User: The target is thiamine phosphate synthase from Ruminococcus sp.

Target sequence: MKIDNKTLMLYAVTDRGCLQGISLEEAVEQAILGGVGVVQLREKNISEYELLKEAEKLLKVCHKYSVPLIINDDYEIALKCGADGVHVGIEDAPVSEIRQIAGKDFIIGATAKTV

Starting minibinder: GRVILTRDPDEGADPNNPPIMTIPAARRLPDGRLRFDVAPSFYLVRRDGEPWLRVTITYADGRPPEVETVPYSALAATIRAWKEEVERAN

The two are predicted to dock like this:
Amino acid sequence: MKIDNKTLMLYAVTDRGCLQGISLEEAVEQAILGGVGVVQLREKNISEYELLKEAEKLLKVCHKYSVPLIINDDYEIALKCGADGVHVGIEDAPVSEIRQIAGKDFIIGATAKTV
Amino acid sequence: GRVILTRDPDEGADPNNPPIMTIPAARRLPDGRLRFDVAPSFYLVRRDGEPWLRVTITYADGRPPEVETVPYSALAATIRAWKEEVERAN
Repeated sequence: MKIDNKTLMLYAVTDRGCLQGISLEEAVEQAILGGVGVVQLREKNISEYELLKEAEKLLKVCHKYSVPLIINDDYEIALKCGADGVHVGIEDAPVSEIRQIAGKDFIIGATAKTV
Repeated sequence: GRVILTRDPDEGADPNNPPIMTIPAARRLPDGRLRFDVAPSFYLVRRDGEPWLRVTITYADGRPPEVETVPYSALAATIRAWKEEVERAN
């Protein structure tokens, strides 16, 4: 997926607030229908197993609409589930190491202006 | 390979009451960085058992946040309307 300076792109970042019986997958699908063009799965305080399972569910929803899915921080989970990329803090894993492992088409995002 | 720089979605967030999602609008700069001018955050609330969204809109230029409340069923339409508003703004 390509983002350019002529097109405004809506970049949804999940944050598992209180969902109160609403599935995250349903909320993400509605966001995509509203015009979101990139989804980042961001989960705090869950196991890697639970993160992988959620990523697999969201990937199906995102790819149904040709929307890339980005995993927060954990590039190994991103590779394992076949997500389109990862988002890291600049101080986390070196981007060059991730690029070497994941290849040229893998999306690597980093937090802007927090360096 | 491409590195996408994005704004930290946790900026200003209450860690004890996170949103269900935040949707920064990204515009790519000529040097490949992303700029975010506005970011709505969506919080789920219930009113008389019905799901509603509190939408807090935060601006990168430091103007005060805006808040609105819409039914959860309006999530897609709300995002669509906001996208169109941002696309038409200067």

Model: All structures and binding effects here are computed estimates, untested by experiment.

User: Would p.Pro18Ser + p.Pro19Ala likely compromise the binder's hold on the target?

Model: Yes, severely, according to the prediction. Binder Pro18 originally rests against target Gly17, while Pro19 touches target Asp15 and hydrogen-bonds to Gly17 through the backbone. The variant has no reliable placement. Proline restricts backbone motion, so these mutations may loosen the loop.

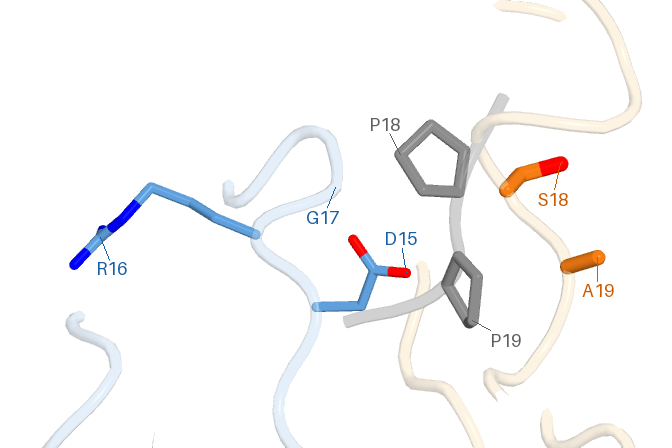
p.Pro18Ser + p.Pro19Ala overlaid on the earlier pose near target Asp15, Arg16 and Gly17, with old side chains gray, new ones orange and target residues blue. The close-ups each come from a single predicted structure, whose polar contacts are dashed; the text counts only contacts that most of the models share.

User: Describe the predicted binding consequence of p.Ile20Lys + p.Arg28His.

Model: Decline, and a steep one. In the binder's second strand, Ile20 pairs with the backbone of target Asp15 and touches Leu19, while Arg28 meets target Asn5. The modeled complex becomes uncertain, and either mutation could be responsible.

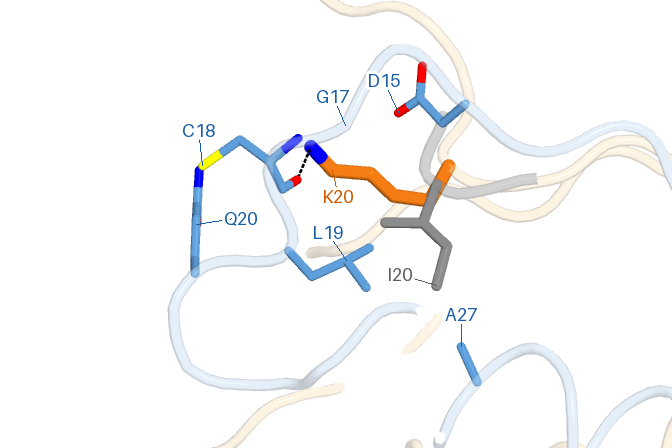
p.Ile20Lys near target Asp15, Gly17 and Leu19.

User: Is p.Ala76Ser + p.Glu87Met expected to reduce binding?

Model: No, predicted binding holds. On the binder's helix, Ser76 keeps alanine's contacts with target Gln30 and Leu33, and Met87 touches target Leu8 as glutamate does. With no clear gain, the starting sequence remains the working design.

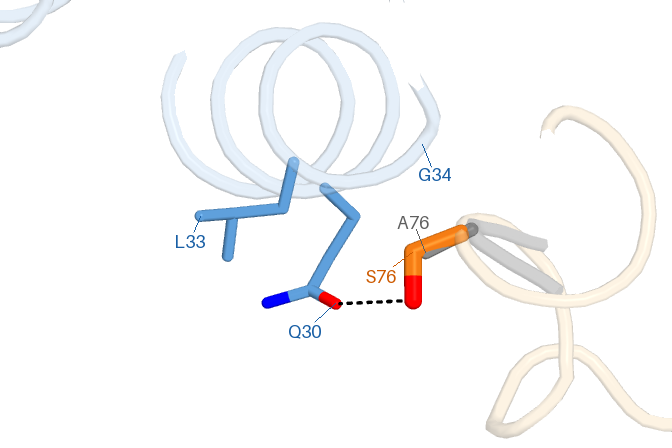
p.Ala76Ser beside target Gln30 and Leu33.

User: Can p.Ala26Pro + p.Tyr72Gln out-bind the working design in the predictions?

Model: No, it falls far short. Binder Ala26 pairs with the backbone of target Met9, and Tyr72, in a loop, lies against target Ile22. The variant finds no convincing fit. Proline lacks an amide hydrogen and may disrupt the strand, though losing the aromatic ring could also matter.

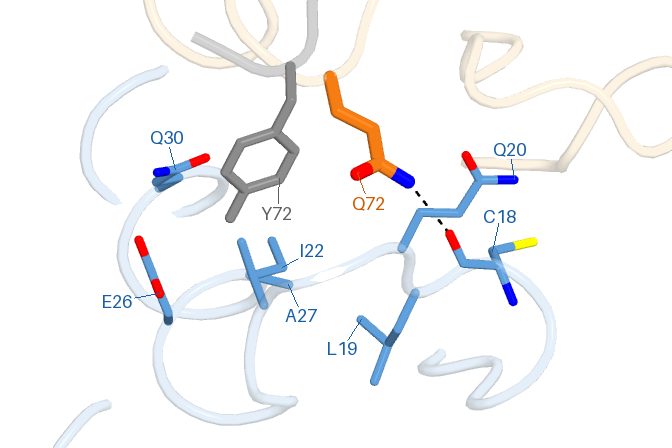
p.Tyr72Gln near target Ile22 and Glu26.

User: Rate p.Arg28Gln + p.Arg33Met for predicted binding: helps, hurts, or neutral?

Model: Neutral, so neither is kept. Binder Gln28 only grazes target Asn5, where arginine makes fuller contact. Position 33, in the third strand, has no lasting target contact with either residue. Neither positive charge appears essential.

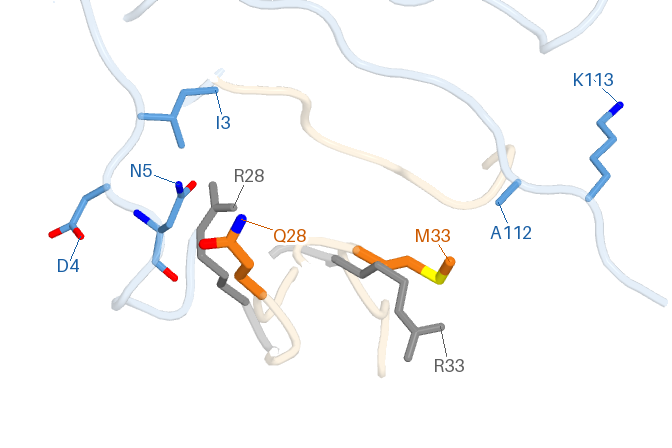
p.Arg28Gln + p.Arg33Met near target Asn5 and Lys113.

User: Would p.Phe36Met + p.Val45Phe likely weaken the hold?

Model: Unlikely; it would probably tighten. Neither original residue, both in the binder's third strand, steadily contacts the target. Now Met36 reaches target Tyr11, Phe45 brushes target Gln20, and binder Ile20 gains contact with target Gly17. The added packing may outweigh the backbone bonds that binder Arg2 and Ile4 lose with target Ile108. Both mutations enter the working design.

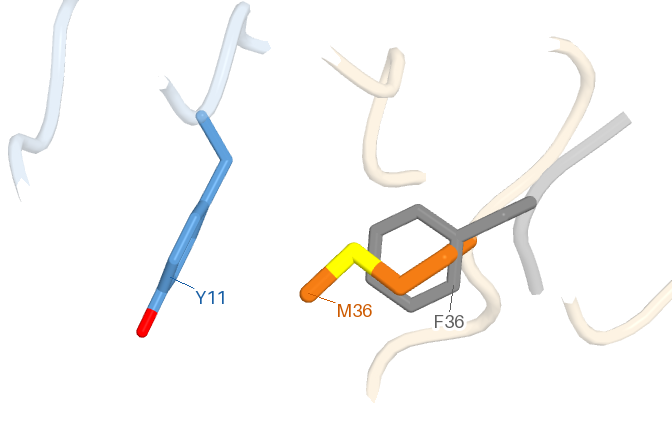
p.Phe36Met beside target Tyr11.

User: What is the modeled effect of p.Pro24Gln + p.Pro40Arg on binding?

Model: Improvement, and both carry forward. Binder Gln24 keeps proline's backbone bond with target Tyr11 but loses the packing there, as does Met36. Position 40 has no steady target contact before or after. Elsewhere, binder Arg2 gains hydrogen bonds to target Asn5 and Arg99, and Val3 meets target Ile108. Removing prolines may let the strands settle, but the local contacts don't explain the gain.

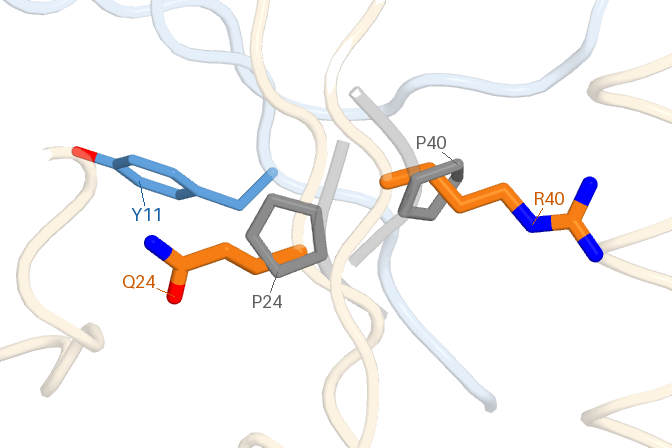
p.Pro24Gln + p.Pro40Arg, with target Tyr11.

User: Does p.Gln24Met + p.Met36Phe reduce predicted binding?

Model: No, it increases it, and both join the working design. Binder Met24 preserves the backbone bond, and it and the restored Phe36 now lie against target Tyr11, which their immediate predecessors do not. Nonpolar side chains plausibly suit that ring, although their individual contributions are unresolved. Binder Thr6 trades its hydrogen bond to target His87 for packing.

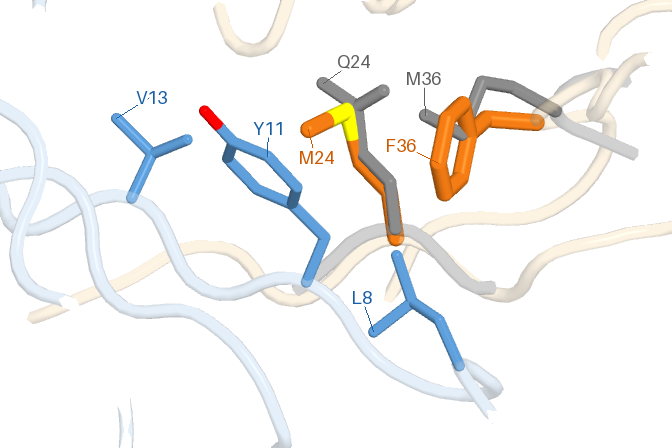
p.Gln24Met + p.Met36Phe around target Tyr11.

User: Can p.Thr6Ile + p.Ile20Lys be expected to out-bind the working design?

Model: No, it falls short in the model. In the binder's first strand, Ile6 retains threonine's contacts, including target Tyr11 and His87. Lys20 still pairs with target Asp15 but leaves Gly17 and Leu19 for Leu24, Ala27 and the backbone of Ile22. Putting a charge among these nonpolar residues may be costly. Binder Met24 also loses its packing against target Tyr11.

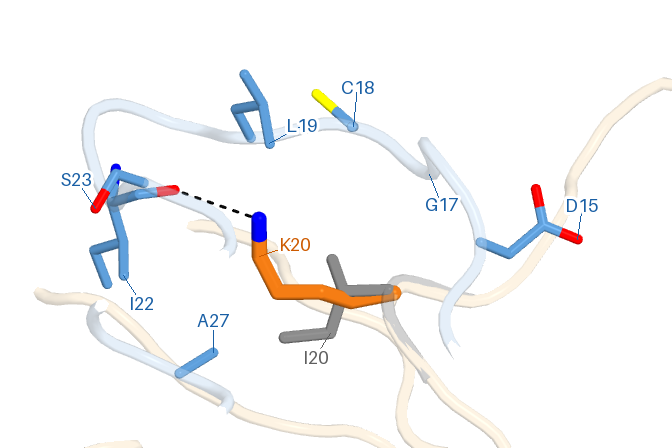
p.Ile20Lys among target Asp15, Leu19, Ile22 and Ala27.

User: How does p.Arg2Pro + p.Arg46Lys rate in the predictions?

Model: Neutral, leaving the working design unchanged. Binder Pro2 keeps the backbone bond to target Arg99 but lacks arginine's bonds to Ile3 and Asn5. Binder Lys46 still touches target Gln20 without bonding to its backbone. Those side-chain hydrogen bonds seem dispensable.

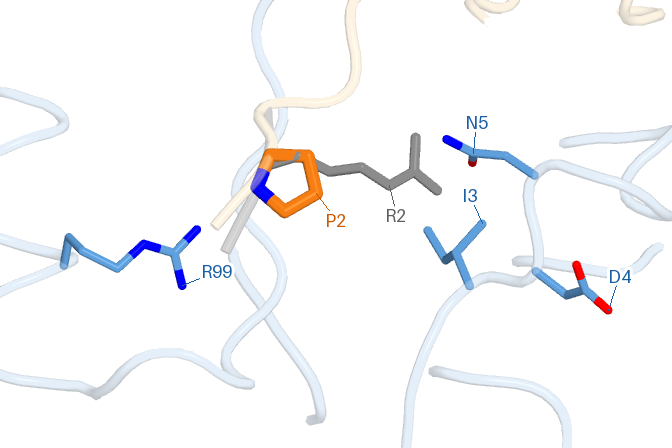
p.Arg2Pro near target Ile3, Asn5 and Arg99.

User: Would p.Thr22Glu + p.Met24Ala likely compromise the hold?

Model: Yes, it probably would. Binder positions 22 and 24 keep their backbone bonds to target Val13 and Tyr11, but Ala24 loses methionine's packing against the ring. Binder Thr6 also loses its bond to target Ala110. The shorter side chain may explain the drop, as may replacing strand-favoring threonine with charged glutamate.

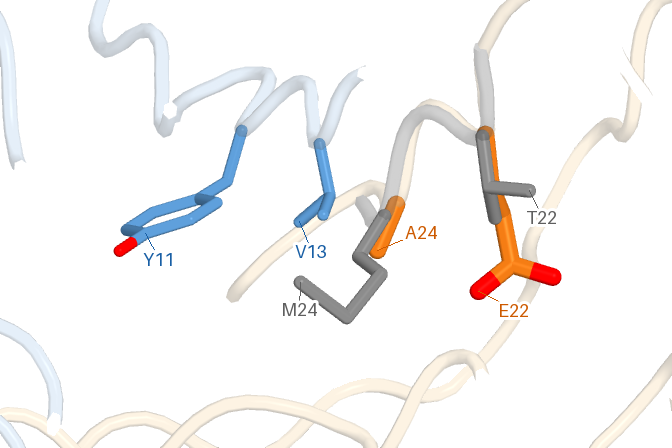
p.Thr22Glu + p.Met24Ala opposite target Val13 and Tyr11.

User: Give a verdict on the predicted binding change with p.Leu75Met + p.Arg80Gln.

Model: None, so neither is adopted. On the binder's helix, Met75 touches target Gln30 just as leucine does. Gln80 loses arginine's bond to the backbone of target Leu33 but keeps its backbone bond and packing with Gly34, which may be enough.

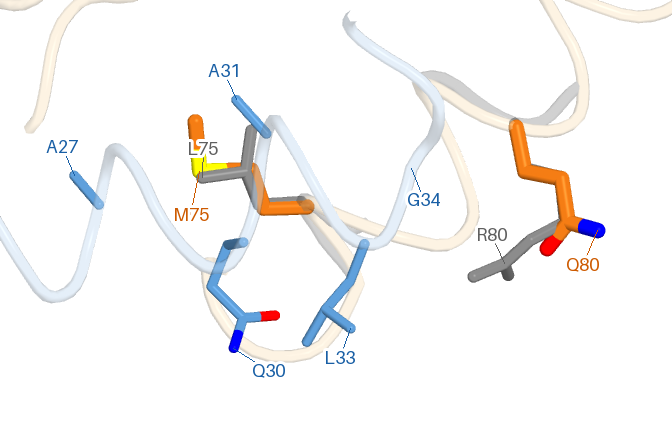
p.Leu75Met + p.Arg80Gln near target Gln30, Leu33 and Gly34.

User: Does p.Arg28His + p.Leu75Tyr reduce binding in the model?

Model: Yes, predicted binding drops sharply. In the working design, binder Arg28 bonds to the backbone of target Asn5 and Leu75 meets target Gln30; the variant cannot be placed reliably. Glutamine and methionine, respectively, are tolerated here, so rigid rings may fit poorly. Both His28 trials lose a dependable fit, but each includes another mutation.

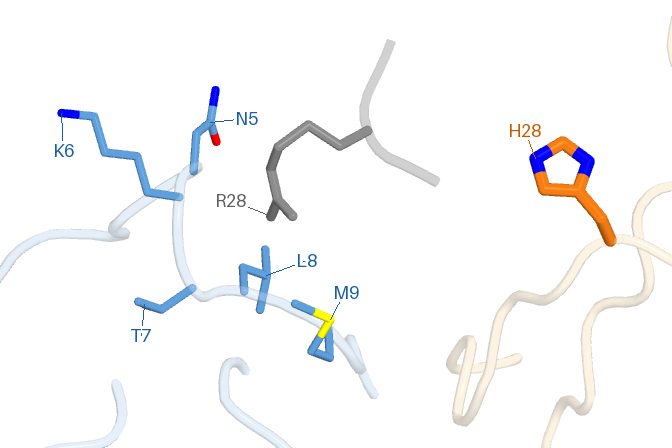
p.Arg28His overlaid on the earlier pose near target Asn5, Thr7 and Leu8.

User: Can p.Asp10Gln + p.Glu87Tyr beat the working design on predicted binding?

Model: No, it ties and is set aside. In a binder loop, Asp10 forms a salt bridge with target Arg42 but sits near the like-charged Asp15. Neutral Gln10 hydrogen-bonds to both, perhaps giving up attraction and repulsion in similar measure. Binder Tyr87 contacts target Met9 more fully than glutamate does, without a clear net benefit.

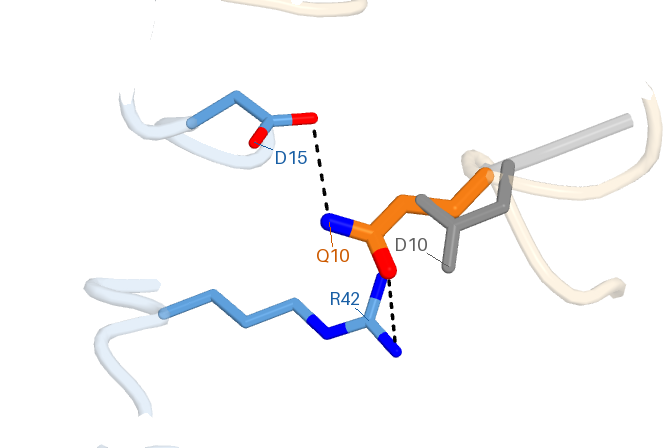
p.Asp10Gln beside target Asp15 and Arg42.

User: Rate the expected effect of p.Pro19Tyr + p.Tyr72Gly: helps, hurts, or neutral?

Model: It hurts predicted binding badly. Binder Tyr19 still touches target Asp15 but loses the backbone bond to Gly17. Binder Gly72 gives up tyrosine's packing against target Ile22 and Glu26, along with its hydrogen bond to Glu26. Both mutations may also make their loops more flexible.

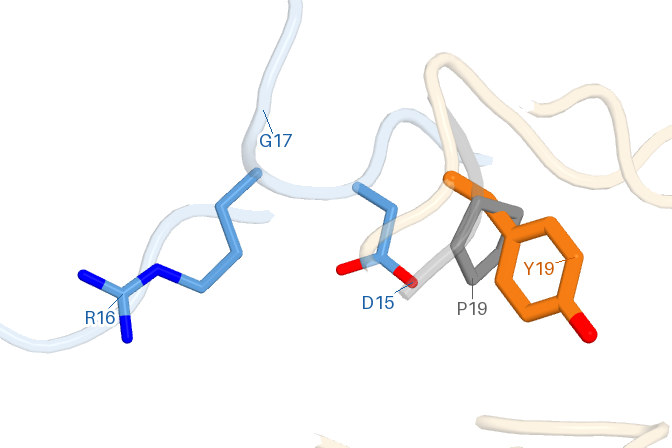
p.Pro19Tyr near target Asp15, Arg16 and Gly17.

User: Would p.Val3Met + p.Ile20Val likely loosen the hold?

Model: Unlikely; it probably stays the same, and the working design stands. Near the binder's N-terminus, Met3 touches target Val95 in place of Ile108. Binder Val20 preserves isoleucine's contacts with target Asp15, Gly17 and Leu19, suggesting that a smaller branched, nonpolar side chain suffices.

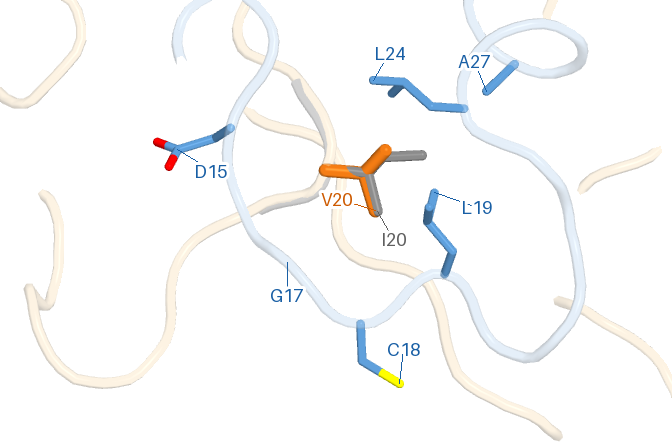
p.Ile20Val near target Asp15, Gly17 and Leu19.

User: Which design comes out best, and what does this target want from a binder?

Model: The best carries p.Pro24Met + p.Pro40Arg + p.Val45Phe relative to the start. It is predicted to bind far better, with a confidently modeled interface.

Final sequence: GRVILTRDPDEGADPNNPPIMTIMAARRLPDGRLRFDVARSFYLFRRDGEPWLRVTITYADGRPPEVETVPYSALAATIRAWKEEVERAN

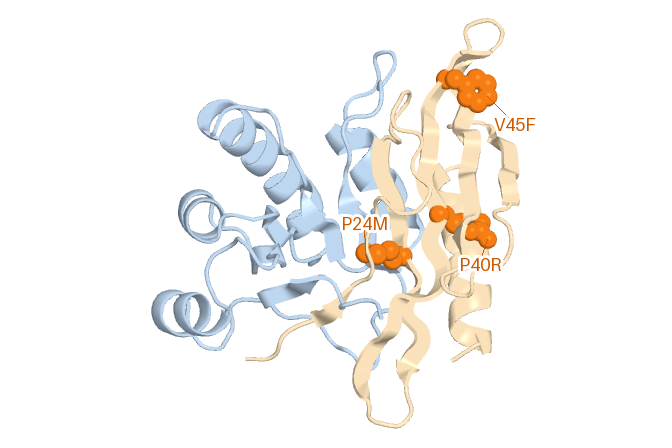
The final complex, with the target pale blue, the binder pale orange and side chains differing from the start as orange spheres.

The predictions favor backbone pairing along two binder strands: Ile4 and Thr6 with target Ile108, Ala110 and Ala112, and Ile20, Thr22, Met24 and Ala26 with target Asp15, Val13, Tyr11 and Met9. Binder Met21, Ile23 and Ile79 supply nonpolar packing, though no trial varies them.

They also favor sizable nonpolar side chains at binder positions 24 and 36 against target Tyr11, isoleucine or valine at 20, the prolines at 18 and 19, and Tyr72 against target Ile22 and Glu26. Binder positions 2, 10, 46, 80 and 87 tolerate the substitutions tried.

Besides replacing those prolines or Tyr72, the predictions argue against Lys20, Pro26, His28 and Glu22 with Ala24, and cast doubt on Ile6 and Tyr75. Every trial pairs mutations, so each single-residue preference remains an inference.